The target is the bacterial addiction module antidote protein HigA.

Target sequence: MQMMAVHPGRILKRELTARSLSANQLALSLRLPSGRITDILNEKRGISPDTALRLARYFGNTARFWLDLQTAYELALAERENGARIAEEVKPSEAA

Starting binder sequence: MSMKEQIEEVERLIEESEKAEGQRKIEIAEKIADVLSEMLKAAREGDFSDEFVANLAQITNKYKKILKMPNGAHFAVAWGATLILILRELFKKE

Here is the predicted structure of the unmutated complex.
């Protein structure tokens, strides 16, 4: 069973578009290199905890929101790439 | 209401939410949660693939969790708008 693998950069890109905000403008406000923001938007880089804290403060939400998106993406990708092999290699504990 | 109609209803509500502010945005975001819950119930009871049901469950559960966070109405809808397009693609395979 394959879960969706949606990079958090897609949500960030939608937010920037809705606000008519460029990657460079966001990077300046976050005190981050613009290349880091561009890489996240192009799905080449994940959201680190430091970046999540900066995004949360800027957008008025939580670092947990951004990190949960990142974790969901990483898990979905890992399941797609390794899930069958893991299921064969690792057996559930006998404890119920 | 069919699954196709429910997906379309969520899309309409997302568009409406983008034009709304304050309490109205909160109300629309909560209505989206209700429609997603109804969709998930129908999908589990119906003849839909395990892939579709699992993805819809994940979308629905995460939407509701985000909705309870600070600025939750805005960000739940922002996240939902991204995922509803993918859900529509998955629905085409049914």
């Amino acid at each position: 069973m394959q879960m969706m693998a949606v990079h958090p950069g897609r949500i960030l890109k939608r937010e920037l578009t809705a606000r008519s905000l460029s990657a460079n403008q966001l990077a300046l406000s976050l005190r981050l290199p613009s290349g880091r923001i561009t890489d996240i938007l192009n799905e080449k880089r994940g959201i680190s905890p430091d970046t999540a804290l900066r995004l949360a403060r800027y957008f008025g939400n939580t670092a947990r929101f951004w990190l949960d998106l990142q974790t969901a993406y990483e898990l979905a990708l890992a399941e797609r790439e390794n899930g069958a092999r893991i299921a064969e290699e690792v057996k559930p504990s006998e404890a119920a | 209401m069919s699954m196709k109609e429910q997906i379309e209803e969520v899309e309409r509500l997302i568009e409406e939410s983008e034009k709304a502010e304050g309490q109205r945005k909160i109300e629309i975001a909560e209505k989206i949660a209700d429609v997603l819950s109804e969709m998930l119930k129908a999908a589990r009871e119906g003849d839909f693939s395990d892939e579709f049901v699992a993805n819809l469950a994940q979308i629905t559960n995460k939407y509701k969790k985000i909705l309870k966070m600070p600025n939750g109405a805005h960000f739940a809808v922002a996240w939902g708008a991204t995922l509803i397009l993918i859900l529509r693609e998955l629905f085409k395979k049914e």

All structures and binding effects described here are computed, and however plausible, none has been measured.

With the starting binder as the reference, design 1 makes the edits p.Pro70Asn/p.His74Tyr. What happens when the binder gives up loop residue Pro70, which rests on target Thr62, and helix 4 residue His74, which hydrogen-bonds to target Glu15?

Result: The design is far less likely to bind, by the model, and cannot be placed reliably on the target. Losing proline's rigidity or histidine's hydrogen bond could be responsible, but the paired edits cannot be separated.

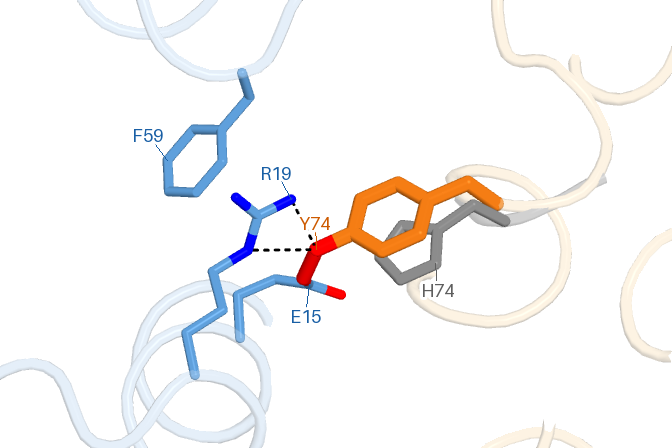
The p.His74Tyr edit, with the old side chain in gray, the new one in orange, and target Glu15, Arg19 and Phe59 in blue. The close-ups each come from a single predicted structure, whose polar contacts are dashed; only those that persist from model to model count as bonds in the text.

Binder Ile14, in helix 1, grazes target Arg14, while Ile86, in helix 4, lies against target Met4. How does design 2, p.Ile14Arg/p.Ile86Glu, fare?

Result: Predicted affinity is far lower, and no dependable binding arrangement emerges. Either charge may be unwelcome, since arginine would approach another arginine and glutamate would face a nonpolar methionine.

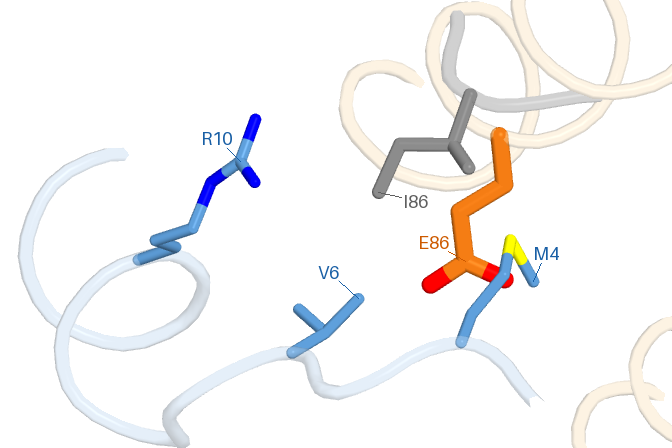
The p.Ile86Glu edit, laid onto the reference's pose, with target Met4, Val6 and Arg10.

Design 3 carries p.Lys62Met/p.Phe75Trp. Binder Lys62, in helix 3, only brushes target Asp68 and Ala72, whereas Phe75, in helix 4, sits among target Glu15, Phe59, Asn61, Phe65 and Trp66. What do these edits do?

Result: This design is predicted to bind far more tightly and becomes the reference, so both edits carry forward. Met62 settles against target Asp68 and Leu69, and Trp75 keeps the phenylalanine's neighbors. Binder Glu51 now meets target Gln2, and binder Lys65 comes near the similarly charged target Arg64. The larger ring may fill the aromatic pocket better, and methionine may suit the leucine, though this design isolates neither.

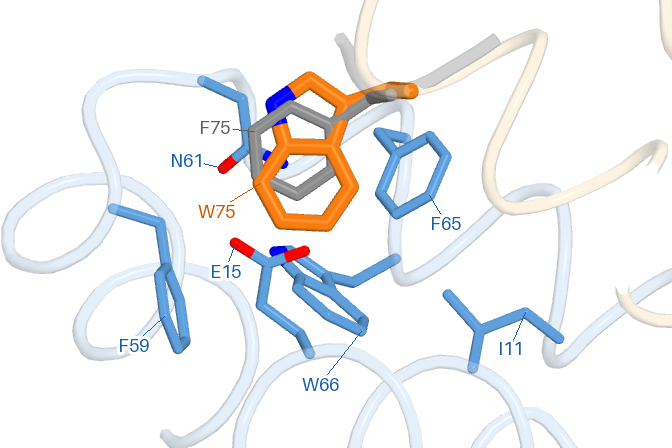
The p.Phe75Trp edit among target Ile11, Glu15, Phe59, Asn61, Phe65 and Trp66.

Binder Trp75 now lies beside target Glu15 and the rings of Phe59, Phe65 and Trp66. What follows from p.Trp75Lys in design 4?

Result: The predicted effect is strongly negative, leaving the binder without a convincing placement. Lysine could in principle pair with the glutamate, but it probably cannot replace a broad ring in this largely nonpolar pocket.

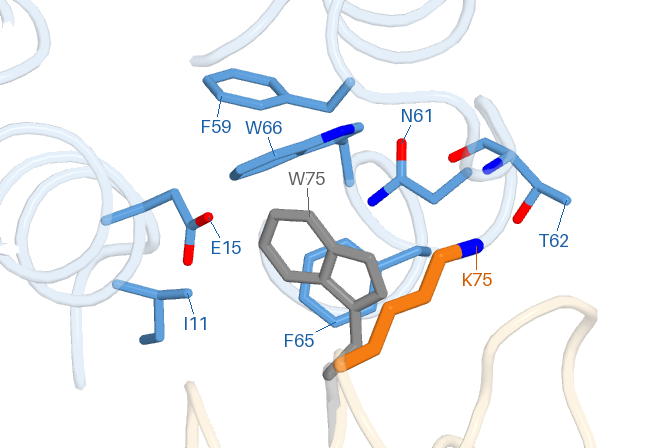
The p.Trp75Lys edit, laid onto the reference's pose, with target residues including Glu15, Phe59, Phe65 and Trp66.

In helix 3, binder Gln58 leans on target Met3. How does p.Gln58Leu, design 5, compare with the reference?

Result: Predicted affinity is about the same, and the edit is not kept. Leucine touches the same methionine, suggesting that glutamine already supplies enough contact.

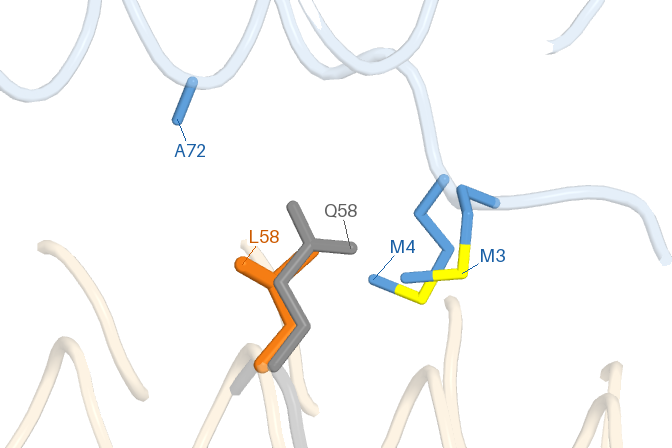
The p.Gln58Leu edit near target Met3, Met4 and Ala72.

Design 6 introduces p.Ile66Lys/p.Leu90Val. What comes of replacing binder Ile66, a helix 3 contact of target Phe65, together with Leu90, a helix 4 contact of target Met4?

Result: The binder is predicted to bind far more weakly. Lys66 lies against target Phe65 and Leu69, while Val90 makes no consistent contact. Binder Met62 loses target Asp68 and Leu69, although binder Ile86 gains target Val6. A charge on the nonpolar patch, a shorter reach at position 90, or both could explain the drop.

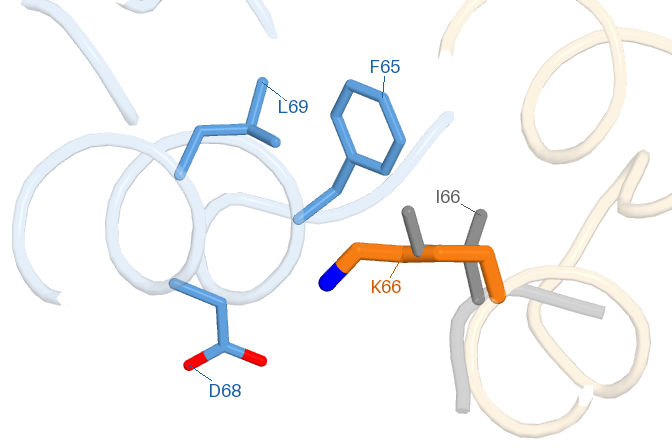
The p.Ile66Lys edit beside target Phe65, Asp68 and Leu69.

Binder Lys65, in helix 3, forms a salt bridge with target Asp68 close to target Arg64, and binder Ile86 touches target Met4. What does p.Lys65Arg/p.Ile86Leu do in design 7?

Result: By the model, binding is far less likely. Arg65 retains the salt bridge, but Leu86 only skims target Met3, Met4 and Val6. Binder Glu51 and Ala54 lose their contacts along target Met1 to Met3, while binder Thr82 gains target Val6. Even these conservative edits seem to disturb the fit of the target's N-terminal tail, though which is responsible is unresolved.

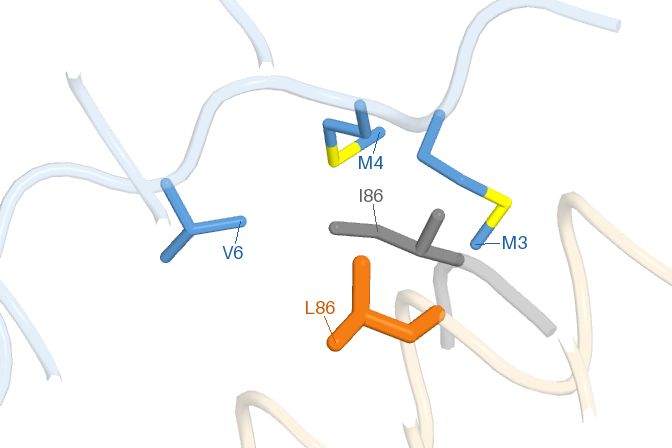
The p.Ile86Leu edit, with the old binder laid onto the new pose, near target Met3, Met4 and Val6.

From helix 1, binder Glu18 makes a salt bridge to target Arg14. What is the effect of p.Glu18Asn in design 8?

Result: The predicted effect is neutral, and the reference stays. Asn18 hydrogen-bonds to the same arginine, which may compensate for the lost charge pair.

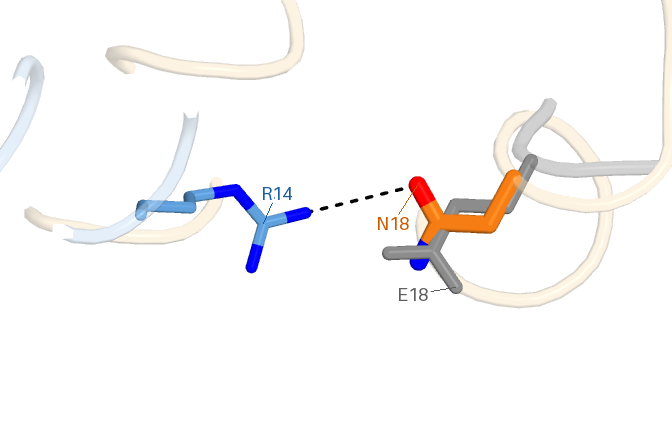
The p.Glu18Asn edit opposite target Arg14.

Binder Trp79, in helix 4, rests against target Ile11 and Leu69. How does design 9 respond to p.Trp79Glu?

Result: Predicted affinity hardly changes, and tryptophan is retained. Glu79 makes only glancing contact with those residues. The contacts do not explain why so drastic an edit is tolerated.

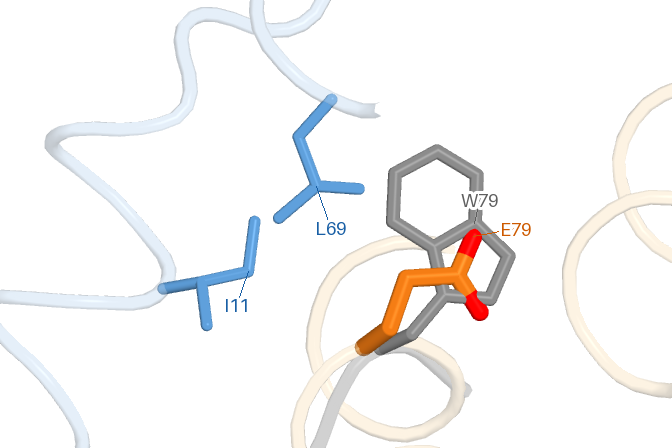
The p.Trp79Glu edit with target Ile11 and Leu69.

Design 10 makes p.His74Asn alone. What happens without the binder histidine that both touches and hydrogen-bonds to target Glu15?

Result: The design is predicted to bind more weakly. Asn74 has no lasting contact with the target. Although asparagine can donate hydrogen bonds, it is probably too short to reach the glutamate.

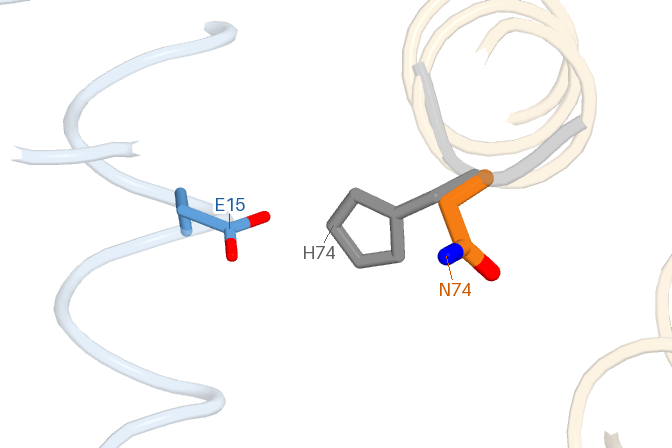
The p.His74Asn edit and target Glu15.

In helix 3, binder Ala54 sits against target Met1 and Met3. What does p.Ala54Tyr bring to design 11?

Result: It is about as likely to bind as the reference, by the model, and is set aside. Tyrosine meets the same methionines, so this site seems to have room for bulk without rewarding it.

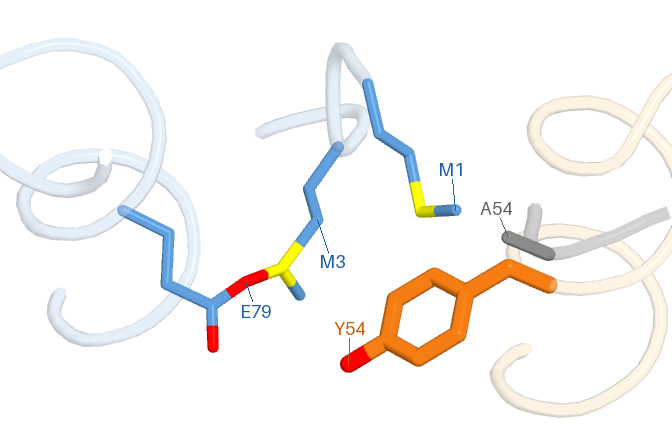
The p.Ala54Tyr edit near target Met1, Met3 and Glu79.

Design 12 combines p.Trp75Gln/p.Leu83Tyr. In the reference, binder Trp75 occupies the target's aromatic pocket, and Leu83, further along helix 4, touches target Val6. How does the pair of edits fare?

Result: Predicted affinity is much lower, with no trustworthy arrangement of the complex. Losing the pocket's ring is a likely cause, as in design 4, but crowding by Tyr83 may contribute.

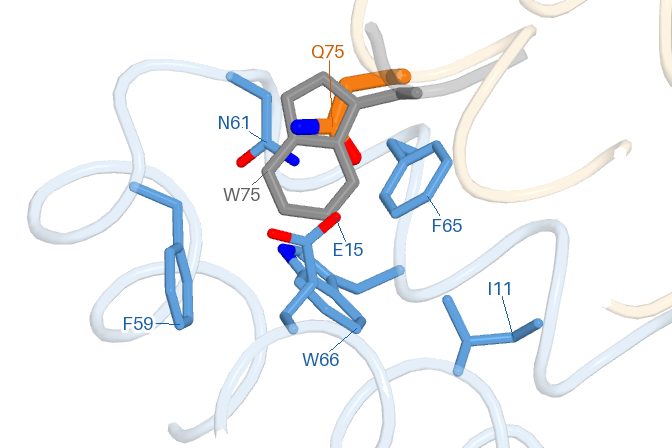
The p.Trp75Gln edit with target Ile11, Glu15, Phe59, Asn61, Phe65 and Trp66.

Binder Asp50, in helix 3, just reaches target Met1. What does reversing its charge with p.Asp50Lys do in design 13?

Result: The predicted effect is negligible, and the reference is unchanged. Lys50 has equally slight contact with the methionine, probably because this position lies at the rim of the interface.

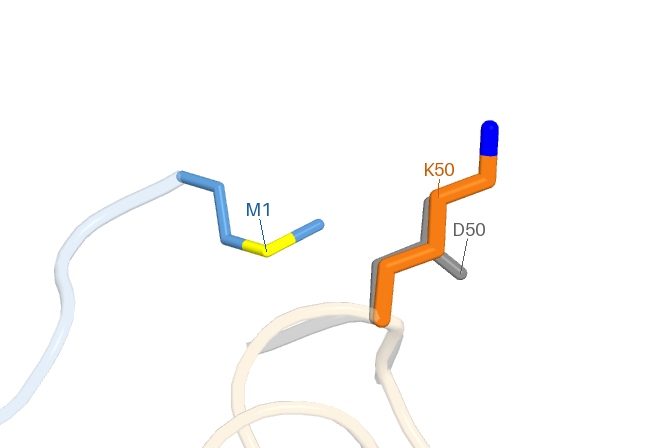
The p.Asp50Lys edit near target Met1.

Design 14 returns to binder Ala54, beside target Met1 and Met3. How does p.Ala54Leu compare?

Result: It is predicted to bind about as tightly as the reference, so alanine stays. Leucine keeps the same partners, as tyrosine does, again suggesting that side chain size matters little here.

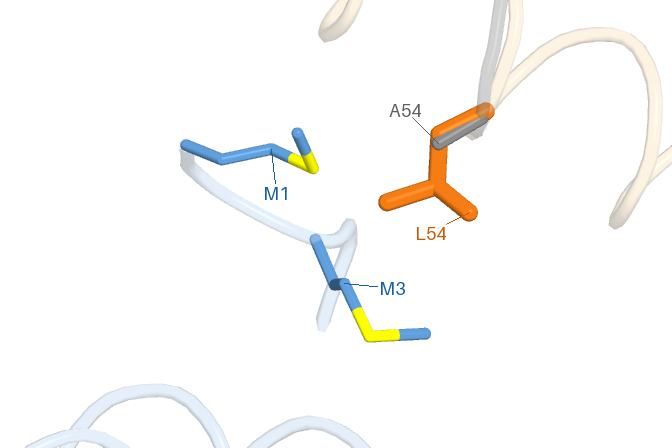
The p.Ala54Leu edit beside target Met1 and Met3.

What happens in design 15, where p.Leu83Glu replaces the binder leucine lying against target Val6?

Result: The predicted effect is negative. Glu83 still touches the valine, and binder Ile86 joins it, but binder Met62 loses target Leu69. Holding a carboxylate against a nonpolar surface probably costs it favorable contact with water.

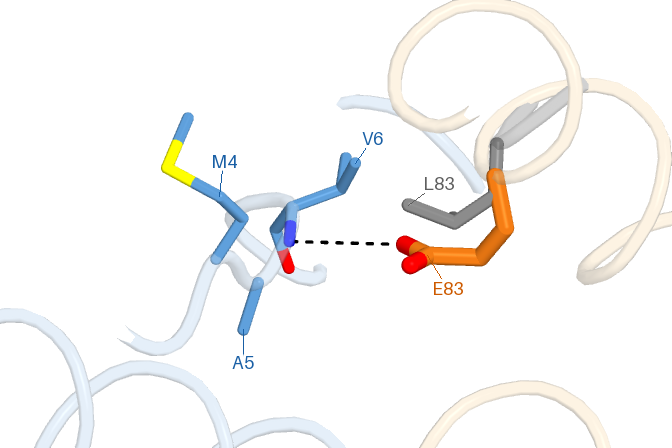
The p.Leu83Glu edit with target Met4, Ala5 and Val6.

Binder Glu51, in helix 3, touches target Gln2, and binder Trp75 contacts target Glu15, Phe59, Asn61, Phe65 and Trp66. What is the outcome of design 16, p.Glu51His/p.Trp75Phe?

Result: This design is less likely to bind, by the model. His51 keeps the contact with target Gln2 and adds a hydrogen bond to its backbone, while Phe75 misses target Trp66. Poorer filling of the pocket would agree with design 3, but neither design tests the ring exchange alone.

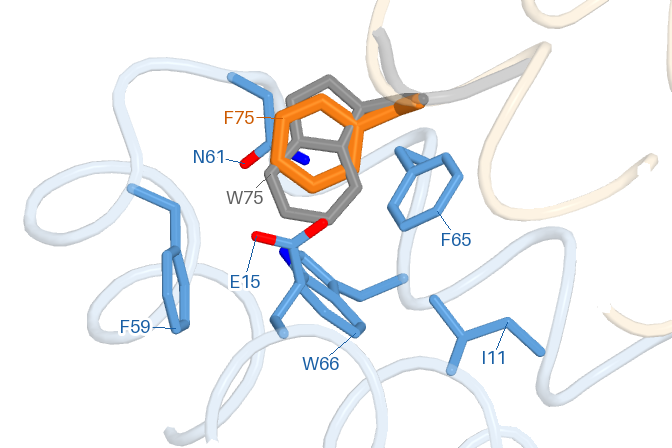
The p.Trp75Phe edit among target Ile11, Glu15, Phe59, Asn61, Phe65 and Trp66.

In design 17, p.Leu83Ser puts a small polar residue where the binder's leucine meets target Val6. What follows?

Result: Predicted affinity is higher, and this design becomes the reference. Ser83 only brushes target Met4, but binder Trp79 gains target Met4 and Val6. Meanwhile, binder Met62 loses target Asp68, and binder Leu90 loses target Met4. Serine may leave room for the target's tail to settle against the tryptophan, without glutamate's bulk or charge.

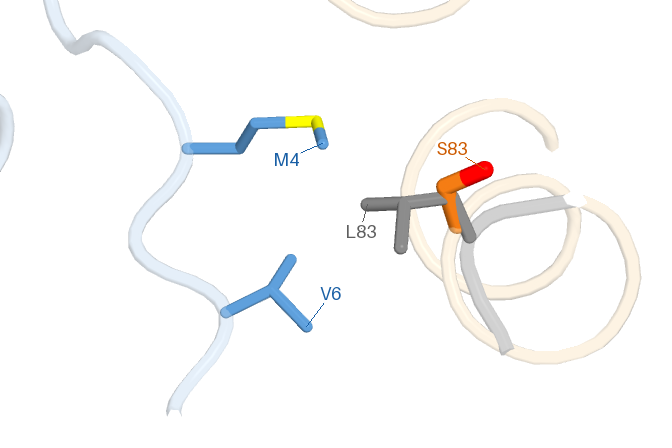
The p.Leu83Ser edit near target Met4 and Val6.

The best design overall is design 17, carrying p.Lys62Met/p.Phe75Trp/p.Leu83Ser. It is predicted to bind far more tightly than the start, with a confidently modelled interface.

Final binder sequence: MSMKEQIEEVERLIEESEKAEGQRKIEIAEKIADVLSEMLKAAREGDFSDEFVANLAQITNMYKKILKMPNGAHWAVAWGATSILILRELFKKE

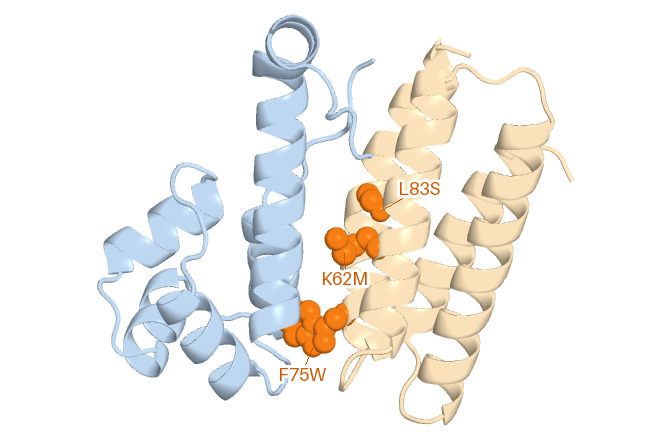
The final complex, with the target in pale blue, the binder in pale orange, and side chains that differ from the start as orange spheres.

Against HigA, the predictions favor a large aromatic side chain at binder position 75, apparently tryptophan over phenylalanine, in the pocket lined by target Phe59, Phe65 and Trp66. They also favor binder His74 hydrogen-bonding to target Glu15, and small, uncharged serine at position 83 beside the target's tail. Nonpolar binder residues Met62, Ile66 and Ile86 appear to suit target Leu69, Phe65 and Met4, respectively, though that evidence comes from paired edits.

Binder positions 18, 50, 54, 58 and 79 tolerate the replacements tried, but position 79 is tested only before Ser83 changes its contacts. The predictions argue against removing the ring at 75, shortening His74 to asparagine or placing glutamate at 83 and, less certainly, against charges at 66 and 86.